Interviewer: The starting design is a 67-residue minibinder against 5-formyltetrahydrofolate cyclo-ligase from Sphingomonas.

Target: MTDKHALRLRLRAARAAFTPRTMTMPDALRERLVPGLVIAAYVPIGGEVDPAPLLAIARAAGCTIALPHVVDRATPLRFLDAAGTLGNGPFGLRQPAADATELVPDIILTPLVGFDRCGNRLGQGAGHYDRAFADHPAAWRIGLAWSVQEVPGLVPDPWDVPLHAILTELEWITPMPCHASSAGPMPS

Starting design: MDLYEELDDGELTLEKDGRTVKFELLINGIVSVRWEDDPDATPQLAAADDFADAEDLFDAAREARGI

The predicted pose of the binder on its target:
């Protein structure tokens, strides 16, 4: 058991108990939406932020939506066109069929368990999004979270790729790289 | 008790009723289910939040496969 395991349990519980709130499309994101832009989203599970209202605006702007296709822990994510049947039960597929068109995302909307103000995120521990970020370095990395999922500091692993922005029900957060000011983890 | 607690941030192997299954936690709460006796089969995918614990998931996955 690690500190991250216990932290995930607490944050998942906080997320599950949170009453979903309206997510407002930030101007910074709206201004980037153009026809043909590819946005990788996700199908929300549990208390995750539902990206559907943002995706409706993106579709109206002519964007193309991709969803992750996952096989197992070792296989990298593919982002596939959202066409086709998605599963509806515990053993139904909640992802595009493997033969759907693979797309290269321009924006990756990223689910998370926790985040900090430096752009670090705490995921499920499988490393899928960190590898996807490394594979798509030109993509704009946006975390979607409820405000209750903020922690004072995460200790990133060397391979972790920080988010460019985090959207919560309260604010659009643009993390800054650490410079002369100290932005390290809070001591506990 | 909780399935997330049993997965210990990643994976769990469970032996029950003469069968062995591997559960792996993937993105956003999706769990893959691979049976040791059929390792080439497409894994079953389930939402972790739908199951109370690993035995609950085991029983449901076995039933869904008809084994």
């Amino acid at each position: 058991m690690t500190d991250k395991h216990a932290l995930r349990l607490r944050l998942r519980a906080a997320r599950a108990a949170f009453t979903p709130r309206t997510m407002t499309m930030p101007d910074a994101l709206r201004e980037r939406l153009v026809p043909g832009l590819v946005i990788a989203a996700y199908v929300p599970i549990g208390g995750e932020v539902d990206p559907a209202p943002l995706l409706a605006i993106a579709r109206a702007a002519g964007c193309t939506i991709a969803l992750p296709h996952v096989v197992d822990r070792a296989t990298p994510l593919r982002f596939l066109d959202a066409a086709g049947t998605l599963g509806n039960g515990p053993f139904g597929l909640r992802q595009p069929a493997a033969d759907a068109t693979e797309l290269v995302p321009d924006i990756i909307l990223t689910p998370l368990v926790g985040f900090d103000r430096c752009g670090n995120r705490l995921g499920q521990g499988a490393g899928h999004y960190d590898r996807a970020f490394a594979d798509h370095p030109a993509a704009w990395r946006i975390g979607l979270a409820w405000s209750v999922q903020e922690v004072p500091g995460l200790v990133p692993d060397p391979w972790d790729v920080p988010l460019h922005a985090i959207l919560t029900e309260l604010e659009w957060i643009t993390p800054m790289p650490c410079h002369a000011s100290s932005a390290g983890p809070m001591p506990s | 008790m909780d399935l997330y607690e049993e997965l210990d941030d990643g994976e769990l192997t469970l032996e029950k009723d003469g069968r062995t299954v591997k559960f792996e936690l993937l993105i956003n709460g999706i769990v893959s289910v691979r049976w040791e006796d059929d390792p080439d089969a497409t894994p079953q995918l389930a939402a972790a939040d739908d199951f109370a614990d690993a035995e609950d998931l085991f029983d449901a996955a076995r039933e869904a496969r008809g084994i």

How does the binder sit?

Designer: Every structure and outcome here is a computed prediction, not an experimental measurement. The binder's second strand hydrogen-bonds through its backbone to target R73, while its L26 and I27 rest against a patch including target V70, L77 and Y129. Binder N28 hydrogen-bonds to target E48 and the V43 backbone, and binder D9 pairs with target R8. The fourth strand and second helix gather around target F91.

Interviewer: With that as the parent sequence, what does L26Y do in the second strand?

Designer: It is expected to hurt. Leucine lies against target V70, D72 and R73, whereas the tyrosine design cannot be placed reliably. The ring may be too large for that space.

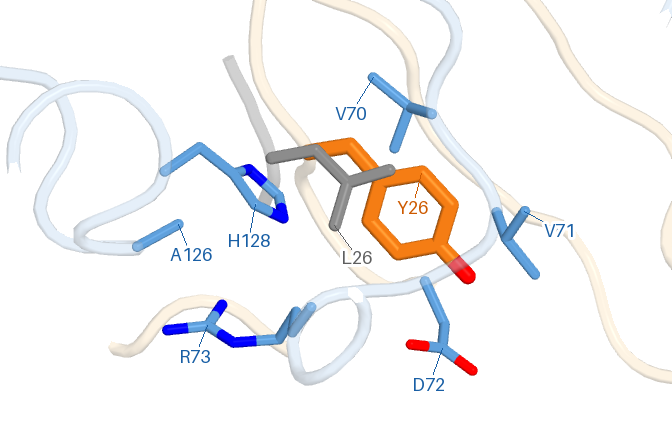
L26Y near target V70, D72 and R73, with the old side chain gray, the new one orange and target residues blue. Dashes in these pictures mark polar contacts in a single prediction; the text counts only contacts that most of the models share.

Interviewer: What about A47I in the fourth strand with A64I in the second helix?

Designer: The modelled interaction gets stronger, and both enter the parent sequence. Position 47 still touches target I45, while 64 now reaches target P90 as well as F91. Added hydrophobic surface may outweigh the losses: binder A60 and A61 leave F91, and binder N28 loses its bond to target V43. This design cannot separate the substitutions.

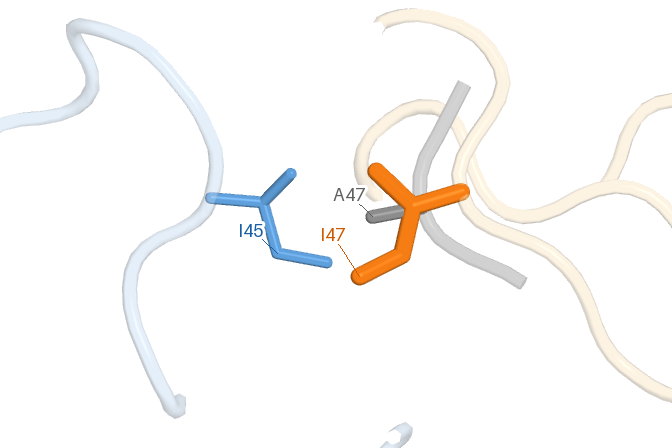
A47I beside target I45.

Interviewer: And V33I in the third strand with D56E in the second helix?

Designer: This pair is expected to help, so both are carried forward. Valine had no steady contact, but the longer isoleucine reaches target F91. Position 56 has no lasting contact either way. Elsewhere, binder E24 bonds to the backbone of target R73 and binder S32 meets target D72, while binder Q44 slips from F91. Better packing at 33 is plausible, though not isolated.

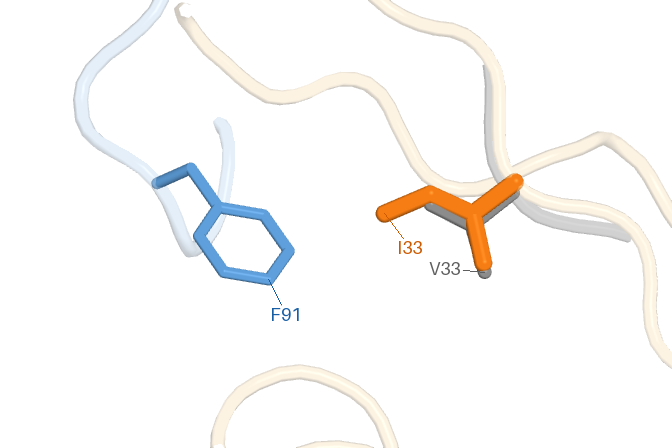
V33I beside target F91.

Interviewer: How does D8A, in a loop, fare with E24I in the second strand?

Designer: The modelled interaction gets much weaker. Binder D8 hydrogen-bonded to target H5, and binder E24 to the backbone of target R73. Neither new side chain can make such bonds, which may explain why no dependable binding arrangement emerges.

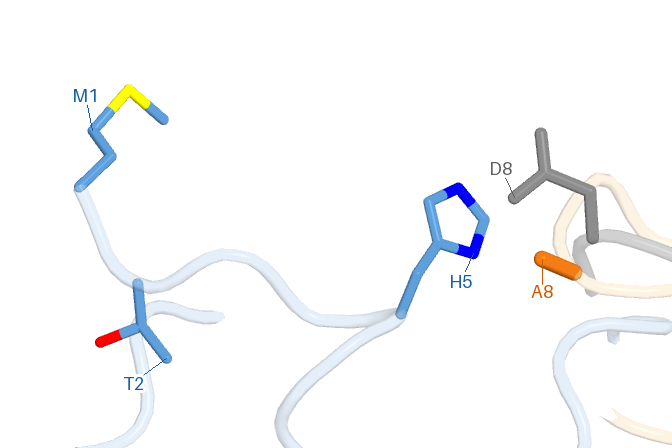
D8A near target M1, T2 and H5.

Interviewer: What happens with L26N?

Designer: It is expected to hurt badly, leaving the binder's placement uncertain. Asparagine is close to leucine in size but polar, so it probably replaces the packing against target V70, D72 and R73 poorly. Taken with tyrosine, this suggests that shape and hydrophobicity both matter.

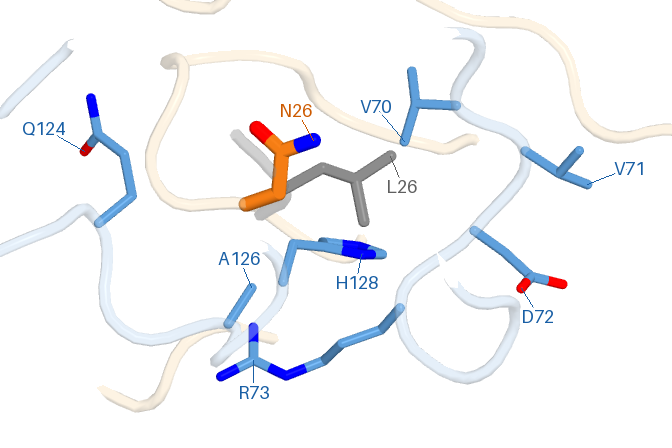
L26N, laid onto the parent's pose, near target V70, D72 and R73.

Interviewer: And S32H in the third strand?

Designer: Predicted binding becomes far weaker. The small serine sat against target D72, and with histidine no convincing complex forms. Crowding is a possible cause, but there are no new contacts to confirm it.

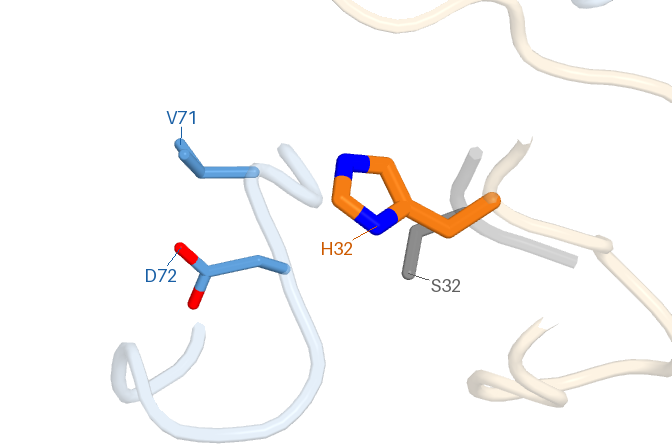
S32H beside target V71 and D72.

Interviewer: What does I27N do in the second strand?

Designer: It weakens the modelled interaction. Isoleucine touches target P68, L77, H128 and Y129, while asparagine keeps only H128 and Y129. A polar amide seems ill suited to the nonpolar proline and leucine. Nearby packing also shifts, with binder L25 leaving target Q124.

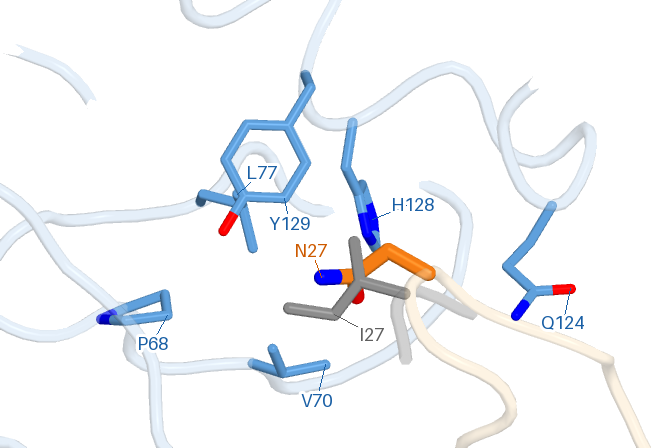
I27N among target P68, L77, H128 and Y129.

Interviewer: How about D8N with L26F?

Designer: Together they are expected to hurt greatly. The parent's hydrogen bond to target H5 and packing around target V70 give way to an unresolved placement. Another ring at 26 fits the crowding idea, but removing the charge at 8 could also contribute.

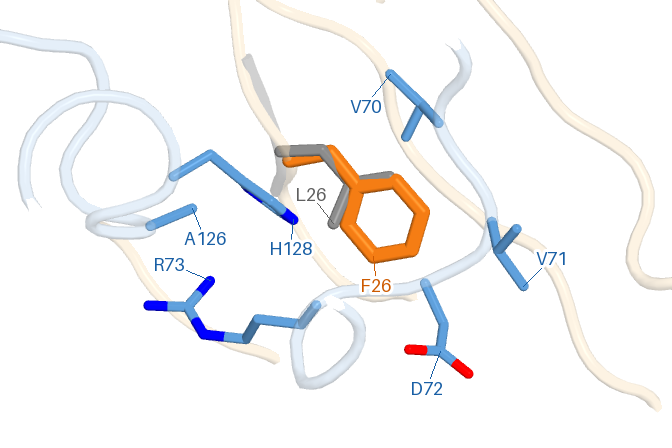
L26F near target V70, D72 and R73.

Interviewer: What comes of N28D, in the loop after the second strand, with L45F in the fourth strand?

Designer: The modelled interaction gets weaker. Asparagine hydrogen-bonded to target E48, whereas aspartate puts a negative charge near that glutamate. It gains salt bridges to target R12 and R15 and contact with Q124, but leaves target I45. Phenylalanine keeps leucine's contacts with target V70 and L93 and adds V71. Repulsion from E48 is a reasonable suspect, though either substitution could be responsible.

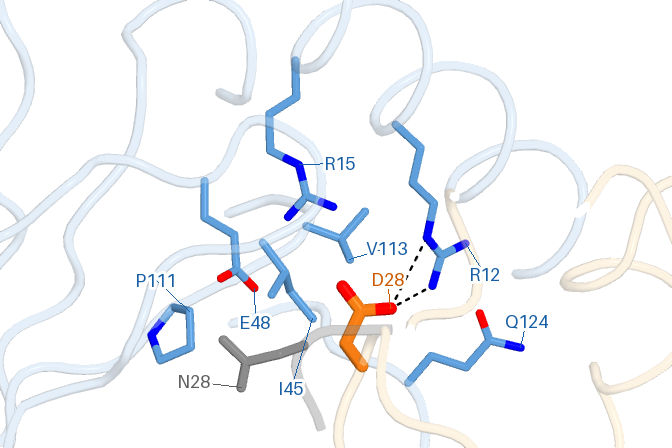
N28D among target R12, R15, E48 and Q124.

Interviewer: And the loop substitution D9W with I47L?

Designer: That design is expected to hurt binding severely. Binder D9 made salt bridges to target R8 and R12 and hydrogen bonds to H5 and R73. Tryptophan merely leans on H5 and R8, probably a poor exchange on such a positive surface. Leucine at 47 still touches target I45.

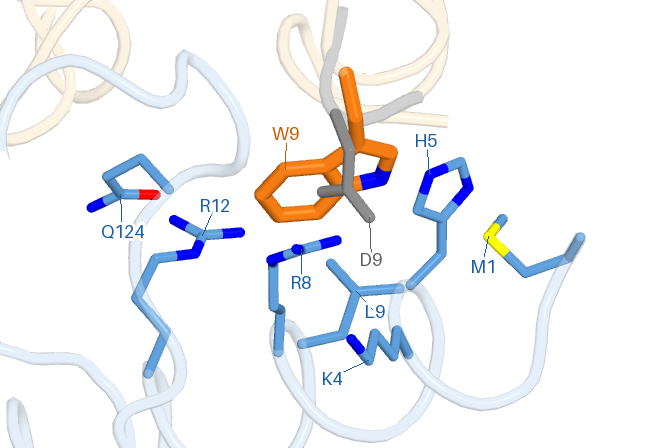
D9W near target H5, R8 and R12.

Interviewer: What does I47L do alone?

Designer: It is expected to hurt, though less than the pair, which suggests D9W adds its own penalty. Both isomers touch target I45, so the contacts do not explain the decline.

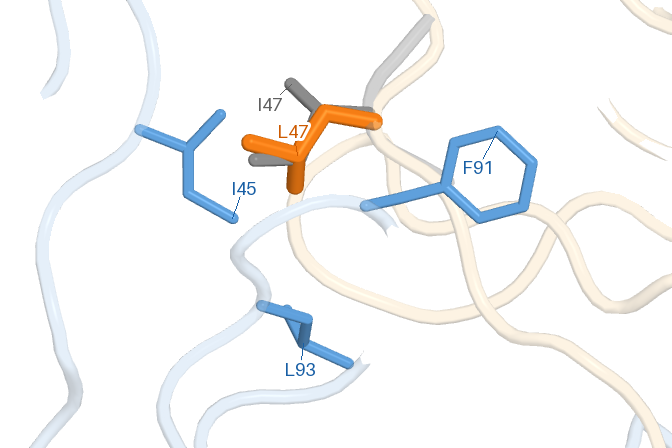
I47L near target I45, F91 and L93.

Interviewer: How about Y4W in the first helix with Q44F in the fourth strand?

Designer: The modelled interaction is essentially unchanged, and neither is kept. Tryptophan retains tyrosine's contact with target R12 and adds Q124. Phenylalanine rests on target P90 and F91, where glutamine only grazed F91. Losses may offset this, as binder E5 leaves target L9 and binder S32 leaves target D72.

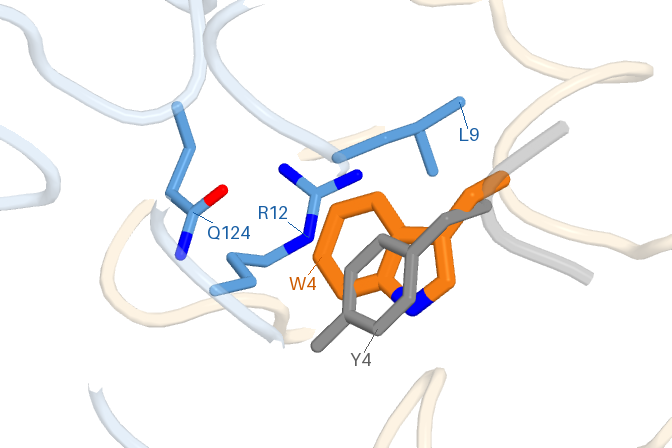
Y4W near target L9, R12 and Q124.

Interviewer: And L25V in the second strand with A61I in the second helix?

Designer: Predicted binding weakens. Valine preserves the backbone bond to target R73 and contact with Q124, and isoleucine firms up alanine's marginal contact with target F91. However, binder E24 and N28 lose their hydrogen bonds to target R73 and E48. Those indirect losses may matter more than the salt bridges gained elsewhere.

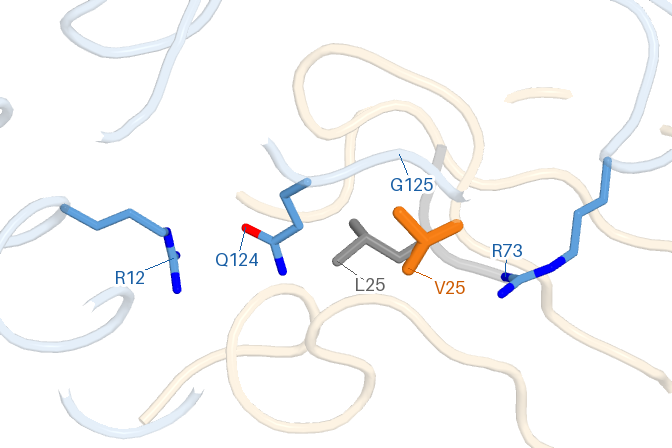
L25V near target R73, Q124 and G125.

Interviewer: What about D2S, near the binder's amino terminus, with I47A?

Designer: The modelled interaction holds about steady, so the parent sequence stays. Position 2 only brushes target L9 either way. Alanine at 47 loosens the contact with target I45, while binder N28 regains its bond to target V43. This hints that I47 is dispensable and that A64I mattered more earlier, although D2S clouds the comparison.

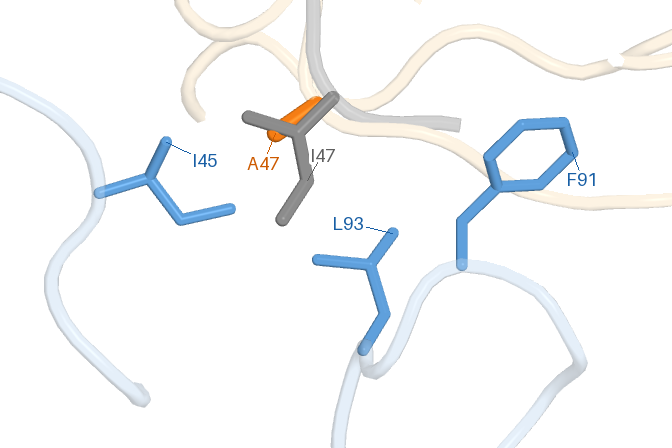
I47A near target I45, F91 and L93.

Interviewer: What does N28Q do?

Designer: The modelled interaction gets much stronger, and the substitution is kept. Glutamine retains asparagine's contact with target I45 and hydrogen bond to E48. It also reaches target Y42 and P111 and restores the bond to the V43 backbone. Its extra methylene probably lets the neutral amide satisfy both hydrogen-bond partners while filling more space.

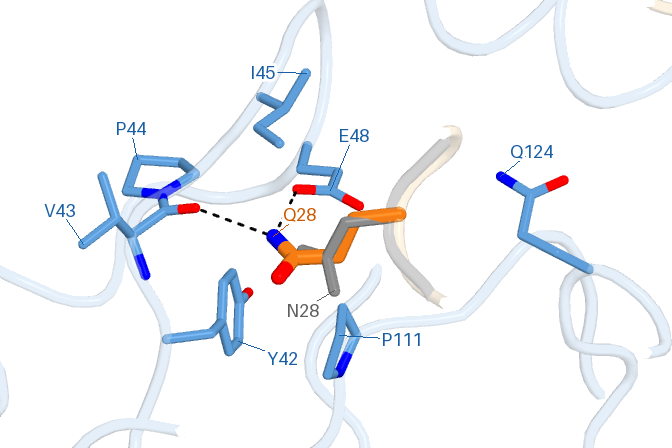
N28Q among target Y42, V43, I45, E48 and P111.

Interviewer: Which design is best overall?

Designer: The one carrying N28Q, V33I, A47I, D56E and A64I. It is predicted to bind far better than the start, with a confidently modelled interface.

Its sequence: MDLYEELDDGELTLEKDGRTVKFELLIQGIVSIRWEDDPDATPQLAIADDFADAEELFDAAREIRGI

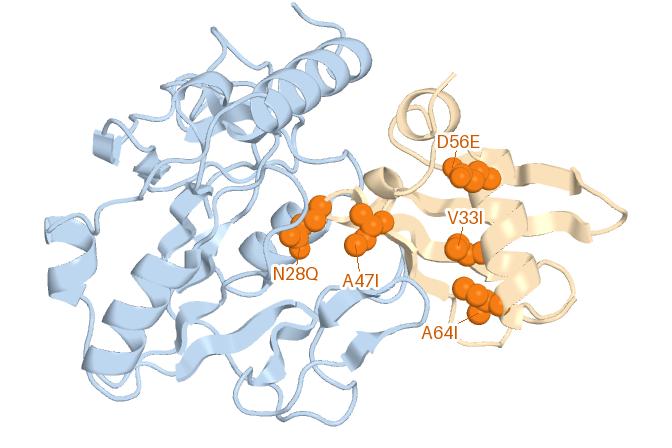
The final complex, with the target pale blue, the binder pale orange and side chains that differ from the start as orange spheres.

Interviewer: What does this target want from a binder?

Designer: The predictions favor a strand bonded to target R73, with leucine at binder position 26 and isoleucine at 27 against the patch around target V70. At 28 they favor a long neutral amide reaching target V43 and E48. An acidic residue at binder position 9 suits the helix bearing target R8, and hydrophobic side chains at 33 and 64 appear to suit target F91. Paired substitutions also support keeping the hydrogen-bonding residues at binder positions 8 and 24.

On the binder, they disfavor rings at 26, asparagine at 26 or 27, histidine in place of the small serine at 32, leucine at 47 and probably a negative charge at 28. Larger side chains that add contacts do not necessarily improve predicted binding.